Side-chain swaps in an antibody against a Nudix hydrolase domain-containing protein

The target is a Nudix hydrolase domain-containing protein from Actinomycetes: MPTPEFILALRDMIGVHPLWLPGVKAVVTDDGGRLLLVRRADNGRWTVPAGIVEPGEEPAMTAVREVQEETGVIVRVSHLAGVGTTAPVVYPNGDHAQYLDVVMACEYVSGEARVNDDENLEVRWFESDALPELPPLHRRAIEWALDPHARAHFVPEPAGDDH

The starting antibody Fv, with heavy and light chains each numbered sequentially: VH: QVQLQESGPGLVKPSETLSLTCAVSGYTFNSDDDWGWIRQPPGKGLEWIGSIYYDGEAKYNPSLKSRVTISVDTSKNQFSLKLSSVTAADTAVYYCAGDFAFEPPEYNWGQGTLVTVSS VL: QSVLTQPPSVSAAPGQKVTISCSGSSSFSDKYQISWYQQLPGTAPKRLIYDNDRRPSGIPDRFSGSKSGTSATLGITGLQTGDEADYYCGTSSSSGVRVFGGGTKLEIK

Predicted structure:
Amino acid sequence: MPTPEFILALRDMIGVHPLWLPGVKAVVTDDGGRLLLVRRADNGRWTVPAGIVEPGEEPAMTAVREVQEETGVIVRVSHLAGVGTTAPVVYPNGDHAQYLDVVMACEYVSGEARVNDDENLEVRWFESDALPELPPLHRRAIEWALDPHARAHFVPEPAGDDH
Amino acid sequence: QVQLQESGPGLVKPSETLSLTCAVSGYTFNSDDDWGWIRQPPGKGLEWIGSIYYDGEAKYNPSLKSRVTISVDTSKNQFSLKLSSVTAADTAVYYCAGDFAFEPPEYNWGQGTLVTVSS
Amino acid sequence: QSVLTQPPSVSAAPGQKVTISCSGSSSFSDKYQISWYQQLPGTAPKRLIYDNDRRPSGIPDRFSGSKSGTSATLGITGLQTGDEADYYCGTSSSSGVRVFGGGTKLEIK
Repeated sequence: MPTPEFILALRDMIGVHPLWLPGVKAVVTDDGGRLLLVRRADNGRWTVPAGIVEPGEEPAMTAVREVQEETGVIVRVSHLAGVGTTAPVVYPNGDHAQYLDVVMACEYVSGEARVNDDENLEVRWFESDALPELPPLHRRAIEWALDPHARAHFVPEPAGDDH
Repeated sequence: QVQLQESGPGLVKPSETLSLTCAVSGYTFNSDDDWGWIRQPPGKGLEWIGSIYYDGEAKYNPSLKSRVTISVDTSKNQFSLKLSSVTAADTAVYYCAGDFAFEPPEYNWGQGTLVTVSS
Repeated sequence: QSVLTQPPSVSAAPGQKVTISCSGSSSFSDKYQISWYQQLPGTAPKRLIYDNDRRPSGIPDRFSGSKSGTSATLGITGLQTGDEADYYCGTSSSSGVRVFGGGTKLEIK
């Protein structure tokens, strides 16, 4: 996904100063329980479709838009799977960011999965018991979305916070 | 730019623990980066030892898994290797490397450090 | 457990072309992506190809990669004396276990 115009405008004003941004991950399943994954051109890793919530957009709208833009697949959002945050990131150009991580569980509606943008090398359906290597927050997103109770997850307390 | 540098003893006695640290400069760890150790015995090929994400989840070469621990210290921007019960067969150049989440992906290697296992 | 097999050596004259093969076992699926690494004498390896056929920025287009089934190939055209090195294929399984081939020495004669 190319850098949104509103981000470019912010960078023109603040340079590399840390940005706190709303991110969405879309966990897409079909009727057979397969998951739709994309392999990113920038790092070669398998991930769920993801993107930044743009001004005026609800997170569910972001999920549907990003899946369509990246894969050509049309989905509907079934539920909020959870909310967390990412670790801070510093990009090679010096930009600092950190993301609110909103995870949407989505169901396939139509379309043939394909590479539909310049930012992905491959798009593929995977059986849930044969997933490729995934980064930690993408593994978390899938675990949250596949919860059979369809409850929204959150991160309750830091691990070292004992009574 | 991003640089990785190995440090640690160049000589280890048999049966002891080989311990190395990789310092990363010009880059701060993030959740999707994968940090690894590879070794190369003199005149031989490359052998992957293992790798770790910043959250501490590690993966190991099955042939070494019982003797290897990789850890990360995000506050120091470092990750480490411990290989226990070494023998002469563990003599090798040890490389640390990172696979960064940027396009195109770059697998940056340290320059390597020779560790000799000898009494 | 995947095994990647490479020829131990290949040779060619300056200006010629060469290919280096990398073959997986029958348990090696076409889901796995192949990388290629160049190791010049006395240096750390450098990635030439990722995702079977992609070149990182700064790698000349005379280096190419391809993959068909369980077999992969590194192609080098316009050979230069500075290309004399060891070449390794490598893969990462869906579980994140990495495997390197045994390496191929390219001699420029």

All structures and changes in binding here are predictions, not measurements.

1. The first step combines heavy K59Y/E103N with light S93Y. Heavy Lys59 in CDR-H2 forms a salt bridge with target Glu133, which light Ser93 in CDR-L3 just grazes; heavy Glu103 in CDR-H3 has no stable contact. The combination is expected to reduce affinity, so the starting design remains the parent sequence. The variant cannot be placed reliably, but losing the positive charge beside target Glu133 may contribute.

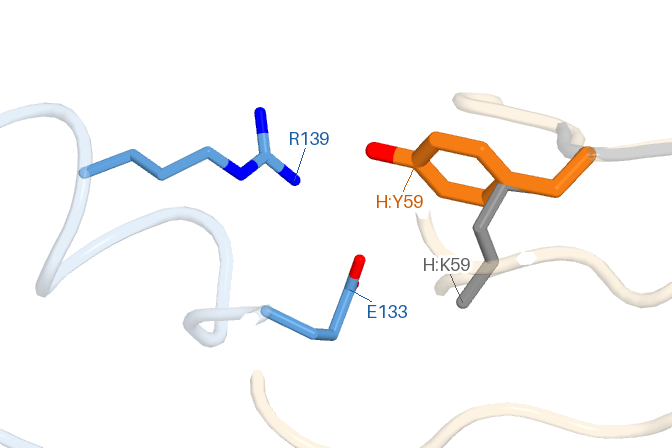
Heavy K59Y is overlaid on the earlier pose near target Glu133 and Arg139, with the old side chain gray, the new one orange and target residues blue. Each close-up shows one of several predicted models, with close polar atoms joined by dashes; the description keeps to bonds found in a majority of the models.

2. Next come heavy N30D and light S93K/S94R. Heavy Asn30 in CDR-H1 rests on target Val89. Light Ser93 skims target Glu133, while light Ser94 lies against target Pro132 and shares a backbone hydrogen bond with Glu133. The variant is inferior by the score and is dropped. Its binding geometry is uncertain; two long, positive side chains may fit poorly where serines sit.

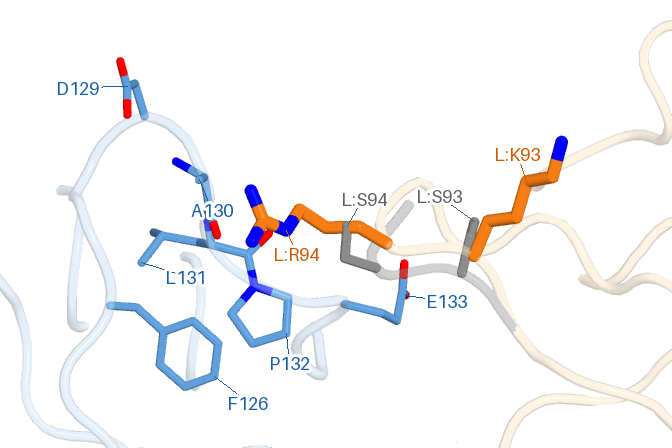
Light S93K/S94R is overlaid on the earlier pose beside target Leu131, Pro132 and Glu133.

3. Heavy D33Q/Y53E/F100D alters all three heavy loops. Heavy Tyr53 hydrogen-bonds to target Glu133 and nestles against it, Pro135 and Pro136. Heavy Asp33 brushes target Arg45, and heavy Phe100 has no lasting contact. These swaps are expected to reduce affinity and are discarded. No dependable pose emerges, but glutamate plausibly suits position 53 poorly, removing a ring from the prolines and facing another acid.

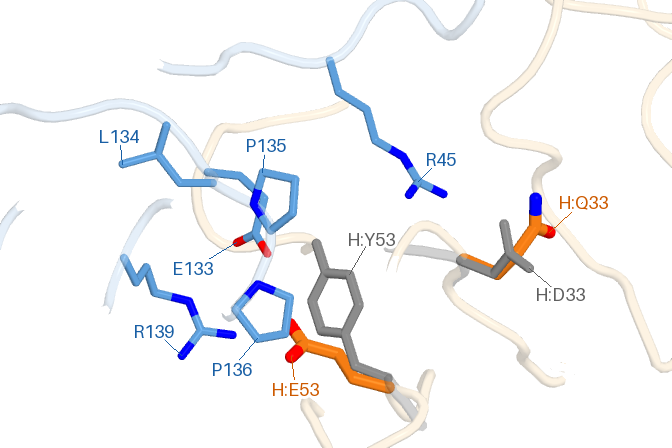
Heavy D33Q/Y53E is overlaid on the earlier pose with target Arg45, Glu133, Pro135 and Pro136.

4. This step pairs heavy S31V with light D51W/R54L. Heavy Ser31 touches target Leu137. In CDR-L2, light Asp51 makes a salt bridge with target Arg39, and light Arg54 just reaches target Leu121. By the score the result is inferior, and the parent sequence stays. The new contacts are unresolved, though a bulky tryptophan may be hard to accommodate at a polar site.

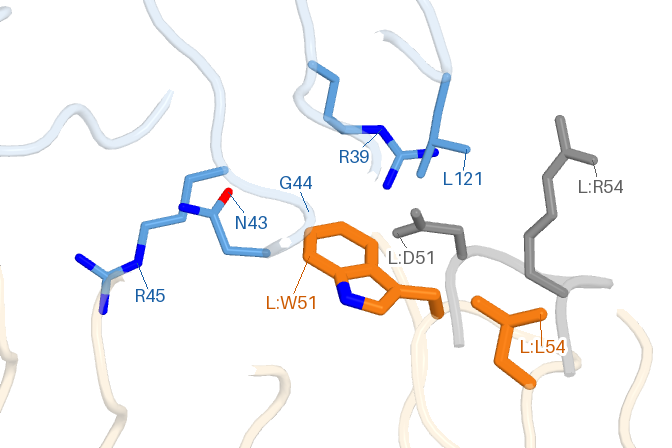
Light D51W/R54L is shown with target Arg39, Asn43 and Leu121.

5. Heavy F29G/Y53R/E103D replaces the tyrosine lying on target Glu133, Pro135 and Pro136. Heavy Phe29 only grazes target Pro88, and heavy Glu103 has no regular partner. The set is expected to reduce affinity and is not kept. Without a trustworthy pose the cause is open, but arginine, although opposite in charge to target Glu133, may be a poor substitute for a ring against the prolines.

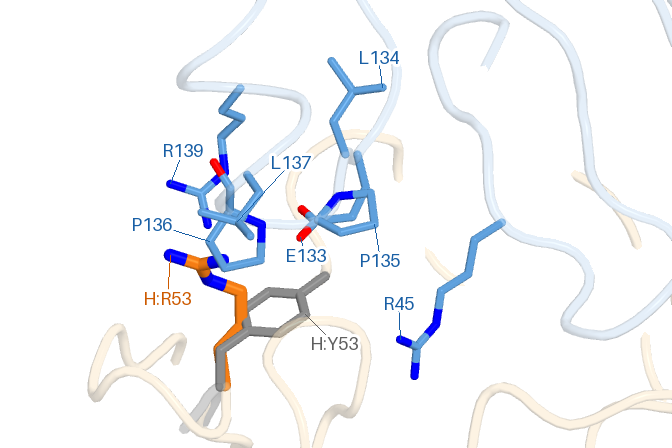
Heavy Y53R is overlaid on the earlier pose among target Glu133, Pro135, Pro136 and Arg139.

6. Heavy Y27F/F29L changes two CDR-H1 residues that lightly touch the target, Tyr27 at target Val90 and Phe29 at target Pro88. The pair is inferior by the score and is set aside. The variant's placement is uncertain, and such marginal contacts do not explain the loss.

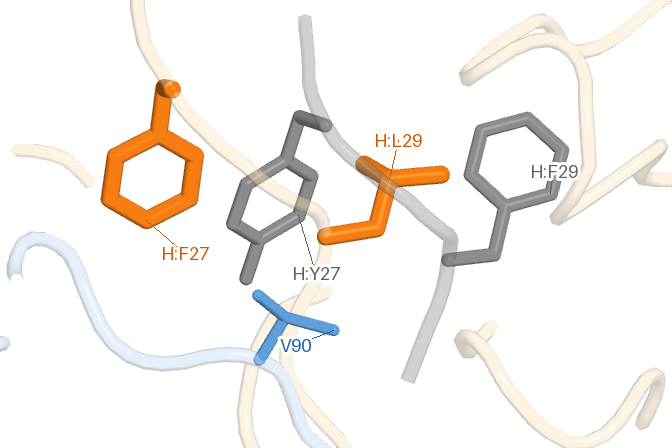
Heavy Y27F/F29L is shown with target Val90.

7. Heavy D33P/D99S replaces two acids near target Arg45. Heavy Asp33 makes glancing contact with it, and heavy Asp99 in CDR-H3 makes a backbone hydrogen bond to it. The swaps are expected to reduce affinity, leaving the parent sequence unchanged. No clear pose is found. Proline may distort its loop, or the arginine may favor more acidic surroundings.

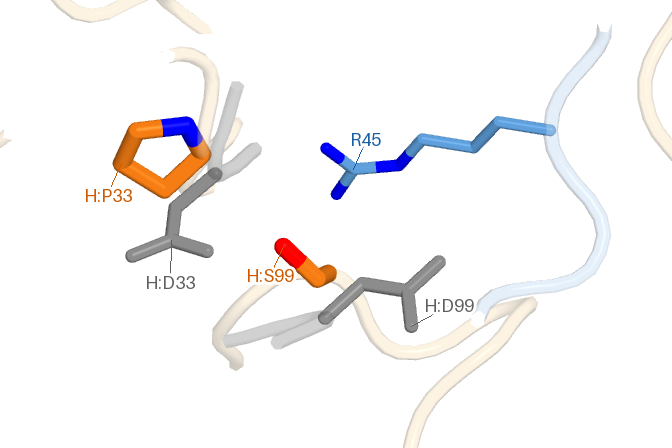
Heavy D33P/D99S is overlaid on the earlier pose beside target Arg45.

8. Heavy F29Y/P105A comes with light D51K. Heavy Phe29 skims target Pro88, heavy Pro105 has no persistent contact, and light Asp51 pairs with target Arg39. This variant is inferior by the score and goes no further. Its geometry is unsettled, but putting lysine beside a target arginine could turn attraction into repulsion.

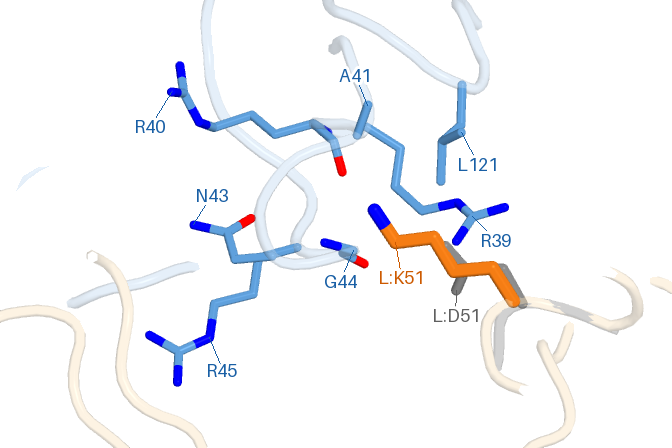
Light D51K is overlaid on the earlier pose near target Arg39, Arg40, Ala41 and Asn43.

9. The swaps here are heavy E57W/F102W/E103N. Heavy Glu57 in CDR-H2 forms a salt bridge with target Arg139, heavy Phe102 rests on target Tyr91, and heavy Glu103 has no stable contact. Together they are expected to enhance affinity, and the variant becomes the parent sequence. Heavy Trp57 lies against target Glu133 and Arg139, heavy Trp102 grazes target Asn43, and heavy Asn103 remains unengaged. Light Arg98 also gains a salt bridge with target Glu133. That bridge and the broad ring at heavy position 57 may outweigh the lost charge pair, though no swap is tested alone.

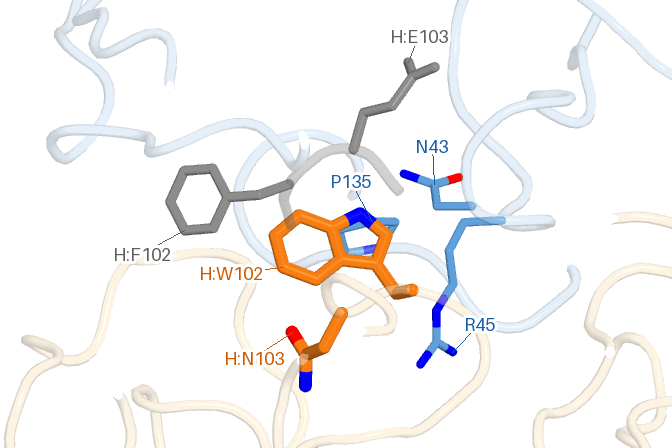
Heavy F102W/E103N is shown with target Asn43, Arg45 and Pro135, the old binder overlaid on the new pose.

10. Heavy Y53F/K59Y changes two neighbors of target Glu133: heavy Tyr53 hydrogen-bonds to it while covering target Pro135 and Pro136, and heavy Lys59 leans on it. The pair is expected to reduce affinity sharply and is dropped. No reliable pose remains. Phenylalanine keeps the ring, so the loss may reflect removing both a hydroxyl and a positive charge from around the glutamate.

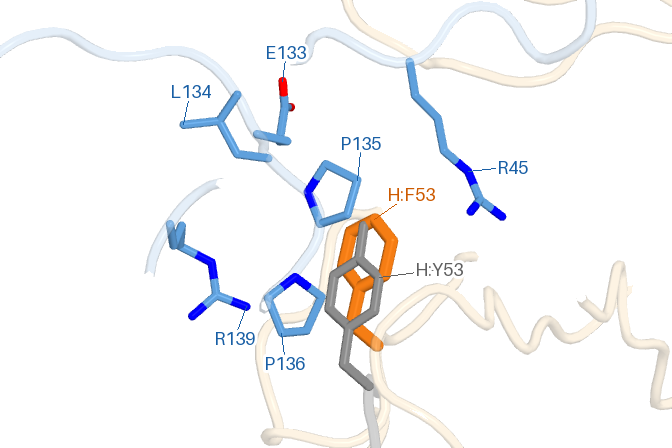
Heavy Y53F is shown with target Arg45, Glu133, Pro135 and Pro136.

11. In heavy S31L/W102S, the outgoing serine contacts target Leu137 and the outgoing tryptophan brushes target Asn43. The variant is far inferior by the score, so the parent sequence stands. Its contacts cannot be assigned. Leucine may crowd a site suited to a small residue, or CDR-H3 may need an aromatic side chain at position 102.

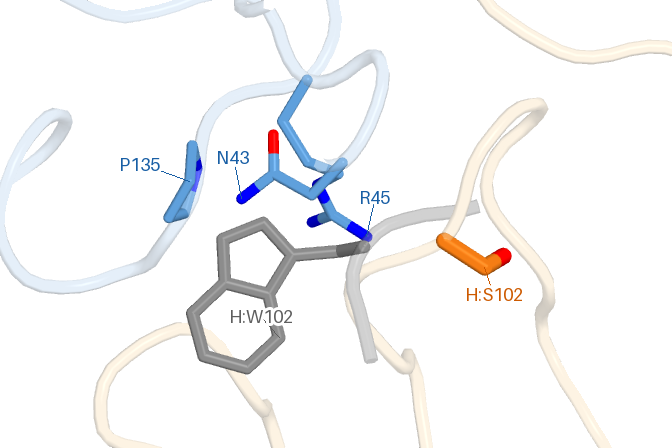
Heavy W102S is shown with target Asn43, Arg45 and Pro135.

12. Heavy Y107K is joined by light Q33L. Heavy Tyr107 in CDR-H3 has no lasting contact, while light Gln33 in CDR-L1 lies against target Arg39 and hydrogen-bonds to it. This step is expected to enhance affinity greatly, and both swaps enter the parent sequence. Light Leu33 settles against target Asn43, and heavy Lys107 finds no regular partner. Target Arg45 gains a hydrogen bond from heavy Tyr53 and contact with heavy Ala101. Meanwhile, light Asp51 loses its bridge to target Arg39, and light Ser94 its backbone bond to target Glu133. The gain may come from the interface reseating around target Asn43 and Arg45, but neither swap can take sole credit.

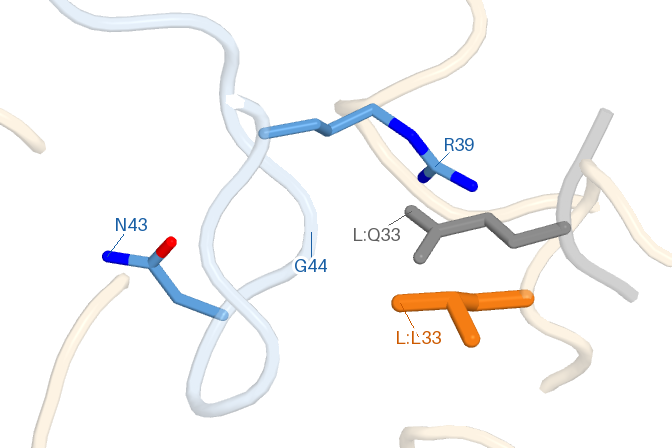
Light Q33L is shown with target Arg39, Asn43 and Gly44.

13. Heavy F100N accompanies light R54Q/S93A. Heavy Phe100 now just reaches target Arg45, and neither light residue has a consistent contact. By the score the variant is far inferior, and it is discarded. It has no dependable pose, and these sparse contacts do not account for so large a drop.

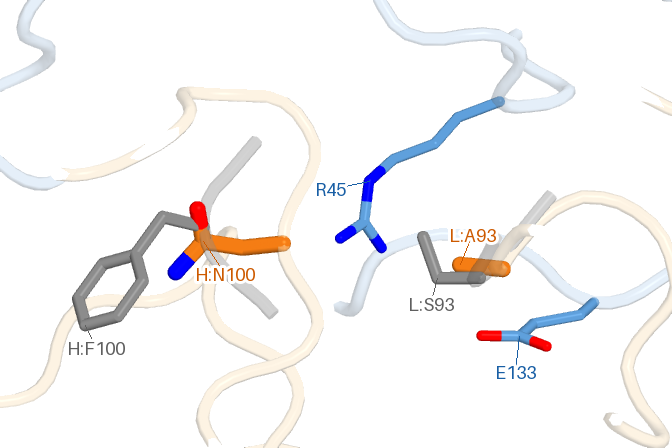
Light S93A and heavy F100N are shown with target Arg45 and Glu133.

14. Heavy F29N/S31I is combined with light S93R. Of the three outgoing residues, only heavy Ser31 engages the target consistently, at Pro136 and Leu137. The swaps are expected to reduce affinity substantially and are not retained. Heavy Ile31 keeps only target Pro136, which heavy Tyr54 no longer touches, although heavy Asp32 gains contact with target Pro135. Heavy Asn29 stays unengaged. Light Arg93 hydrogen-bonds to the backbone of target Asn43 and lies against it and Arg45. Repulsion between the two arginines and disturbed packing near target Leu137 may outweigh the added bond.

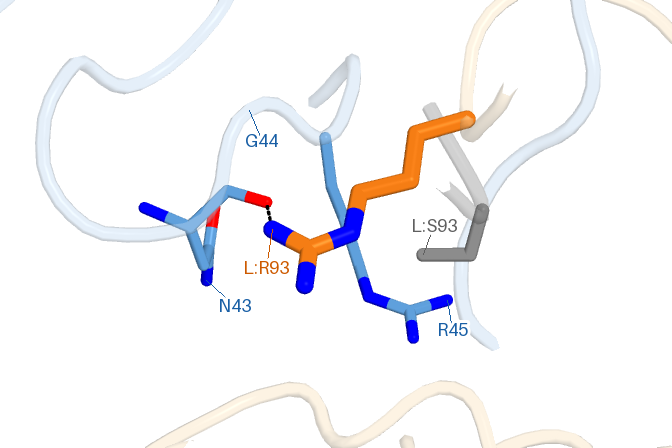
Light S93R is shown with target Asn43, Gly44 and Arg45.

15. Heavy A101W comes with light D30S/D51N. Heavy Ala101 rests on target Arg45, light Asp30 in CDR-L1 has no stable contact, and light Asp51 now only grazes target Asp42 and Asn43. The result is superior by the score and becomes the parent sequence. Light Asn51 hydrogen-bonds to the backbone of target Ala41 and Asp42, while heavy Trp101 and light Ser30 have no regular partners. Heavy Asp32 gains contact with target Pro135 and Pro136, plus a hydrogen bond to the backbone of target Leu137. Unlike aspartate, asparagine can donate side-chain hydrogen bonds, which plausibly suits this loop, though the three swaps share the credit.

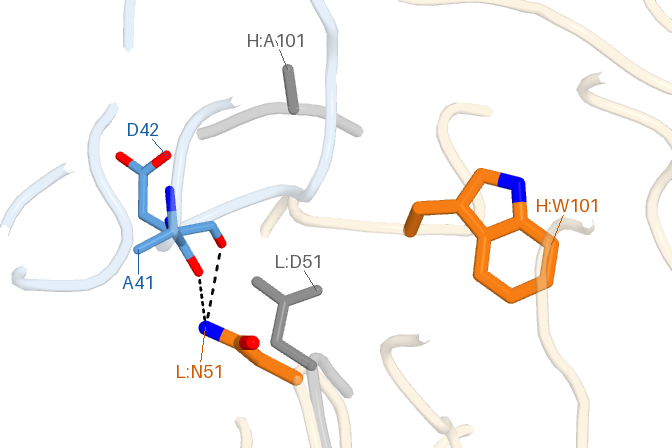
Heavy A101W and light D51N are shown with target Ala41 and Asp42, the old binder overlaid on the new pose.

The best design is that of step 15, carrying heavy E57W/A101W/F102W/E103N/Y107K and light D30S/Q33L/D51N. It is far superior to the start by the score, and its interface is predicted with confidence.

Its sequence is: VH: QVQLQESGPGLVKPSETLSLTCAVSGYTFNSDDDWGWIRQPPGKGLEWIGSIYYDGWAKYNPSLKSRVTISVDTSKNQFSLKLSSVTAADTAVYYCAGDFWWNPPEKNWGQGTLVTVSS VL: QSVLTQPPSVSAAPGQKVTISCSGSSSFSSKYLISWYQQLPGTAPKRLIYNNDRRPSGIPDRFSGSKSGTSATLGITGLQTGDEADYYCGTSSSSGVRVFGGGTKLEIK

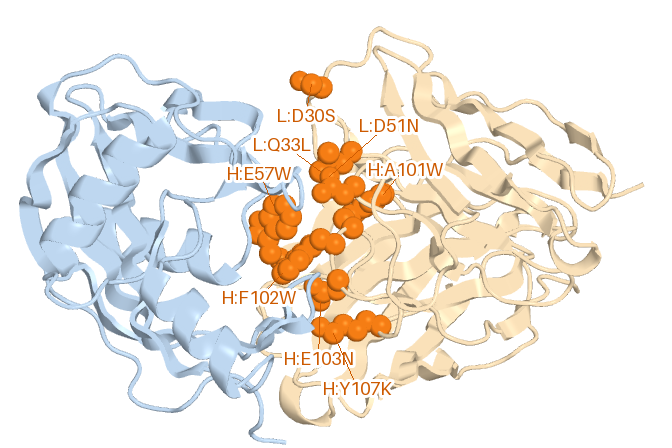
The final complex shows the target in pale blue and the binder in pale orange, with side chains that differ from the start as orange spheres.

The predictions favor a binder that covers the target's stretch from Glu133 to Arg139 with aromatic rings and complementary charges. Heavy Tyr53 offers a ring to target Pro135 and Pro136 and a hydrogen bond to Glu133, supported by the rings of heavy Tyr54 and Trp57. Heavy Lys59 and light Arg98 pair with target Glu133, heavy Asp55 pairs with target Arg139, and heavy Asp32 bonds to the backbone of target Leu137.

Around target Arg45, the favored arrangement has acids at heavy positions 34 and 99, with an aromatic residue at heavy 102. The neighboring stretch from target Ala41 to Gly44 suits a neutral amide at light 51 and leucine at light 33, while light Lys31 pairs with target Glu122.

Because the swaps come in groups, the cautions are inferences. The predictions disfavor variants that replace heavy Tyr53 or Lys59, put a larger hydrophobic residue at heavy 31, place tryptophan or lysine at light 51, or bring an arginine against target Arg45. Every variant altering heavy Phe29, Asp33 or Phe100, or light Ser93, also fares worse, so a residue with little target contact is not necessarily free to change.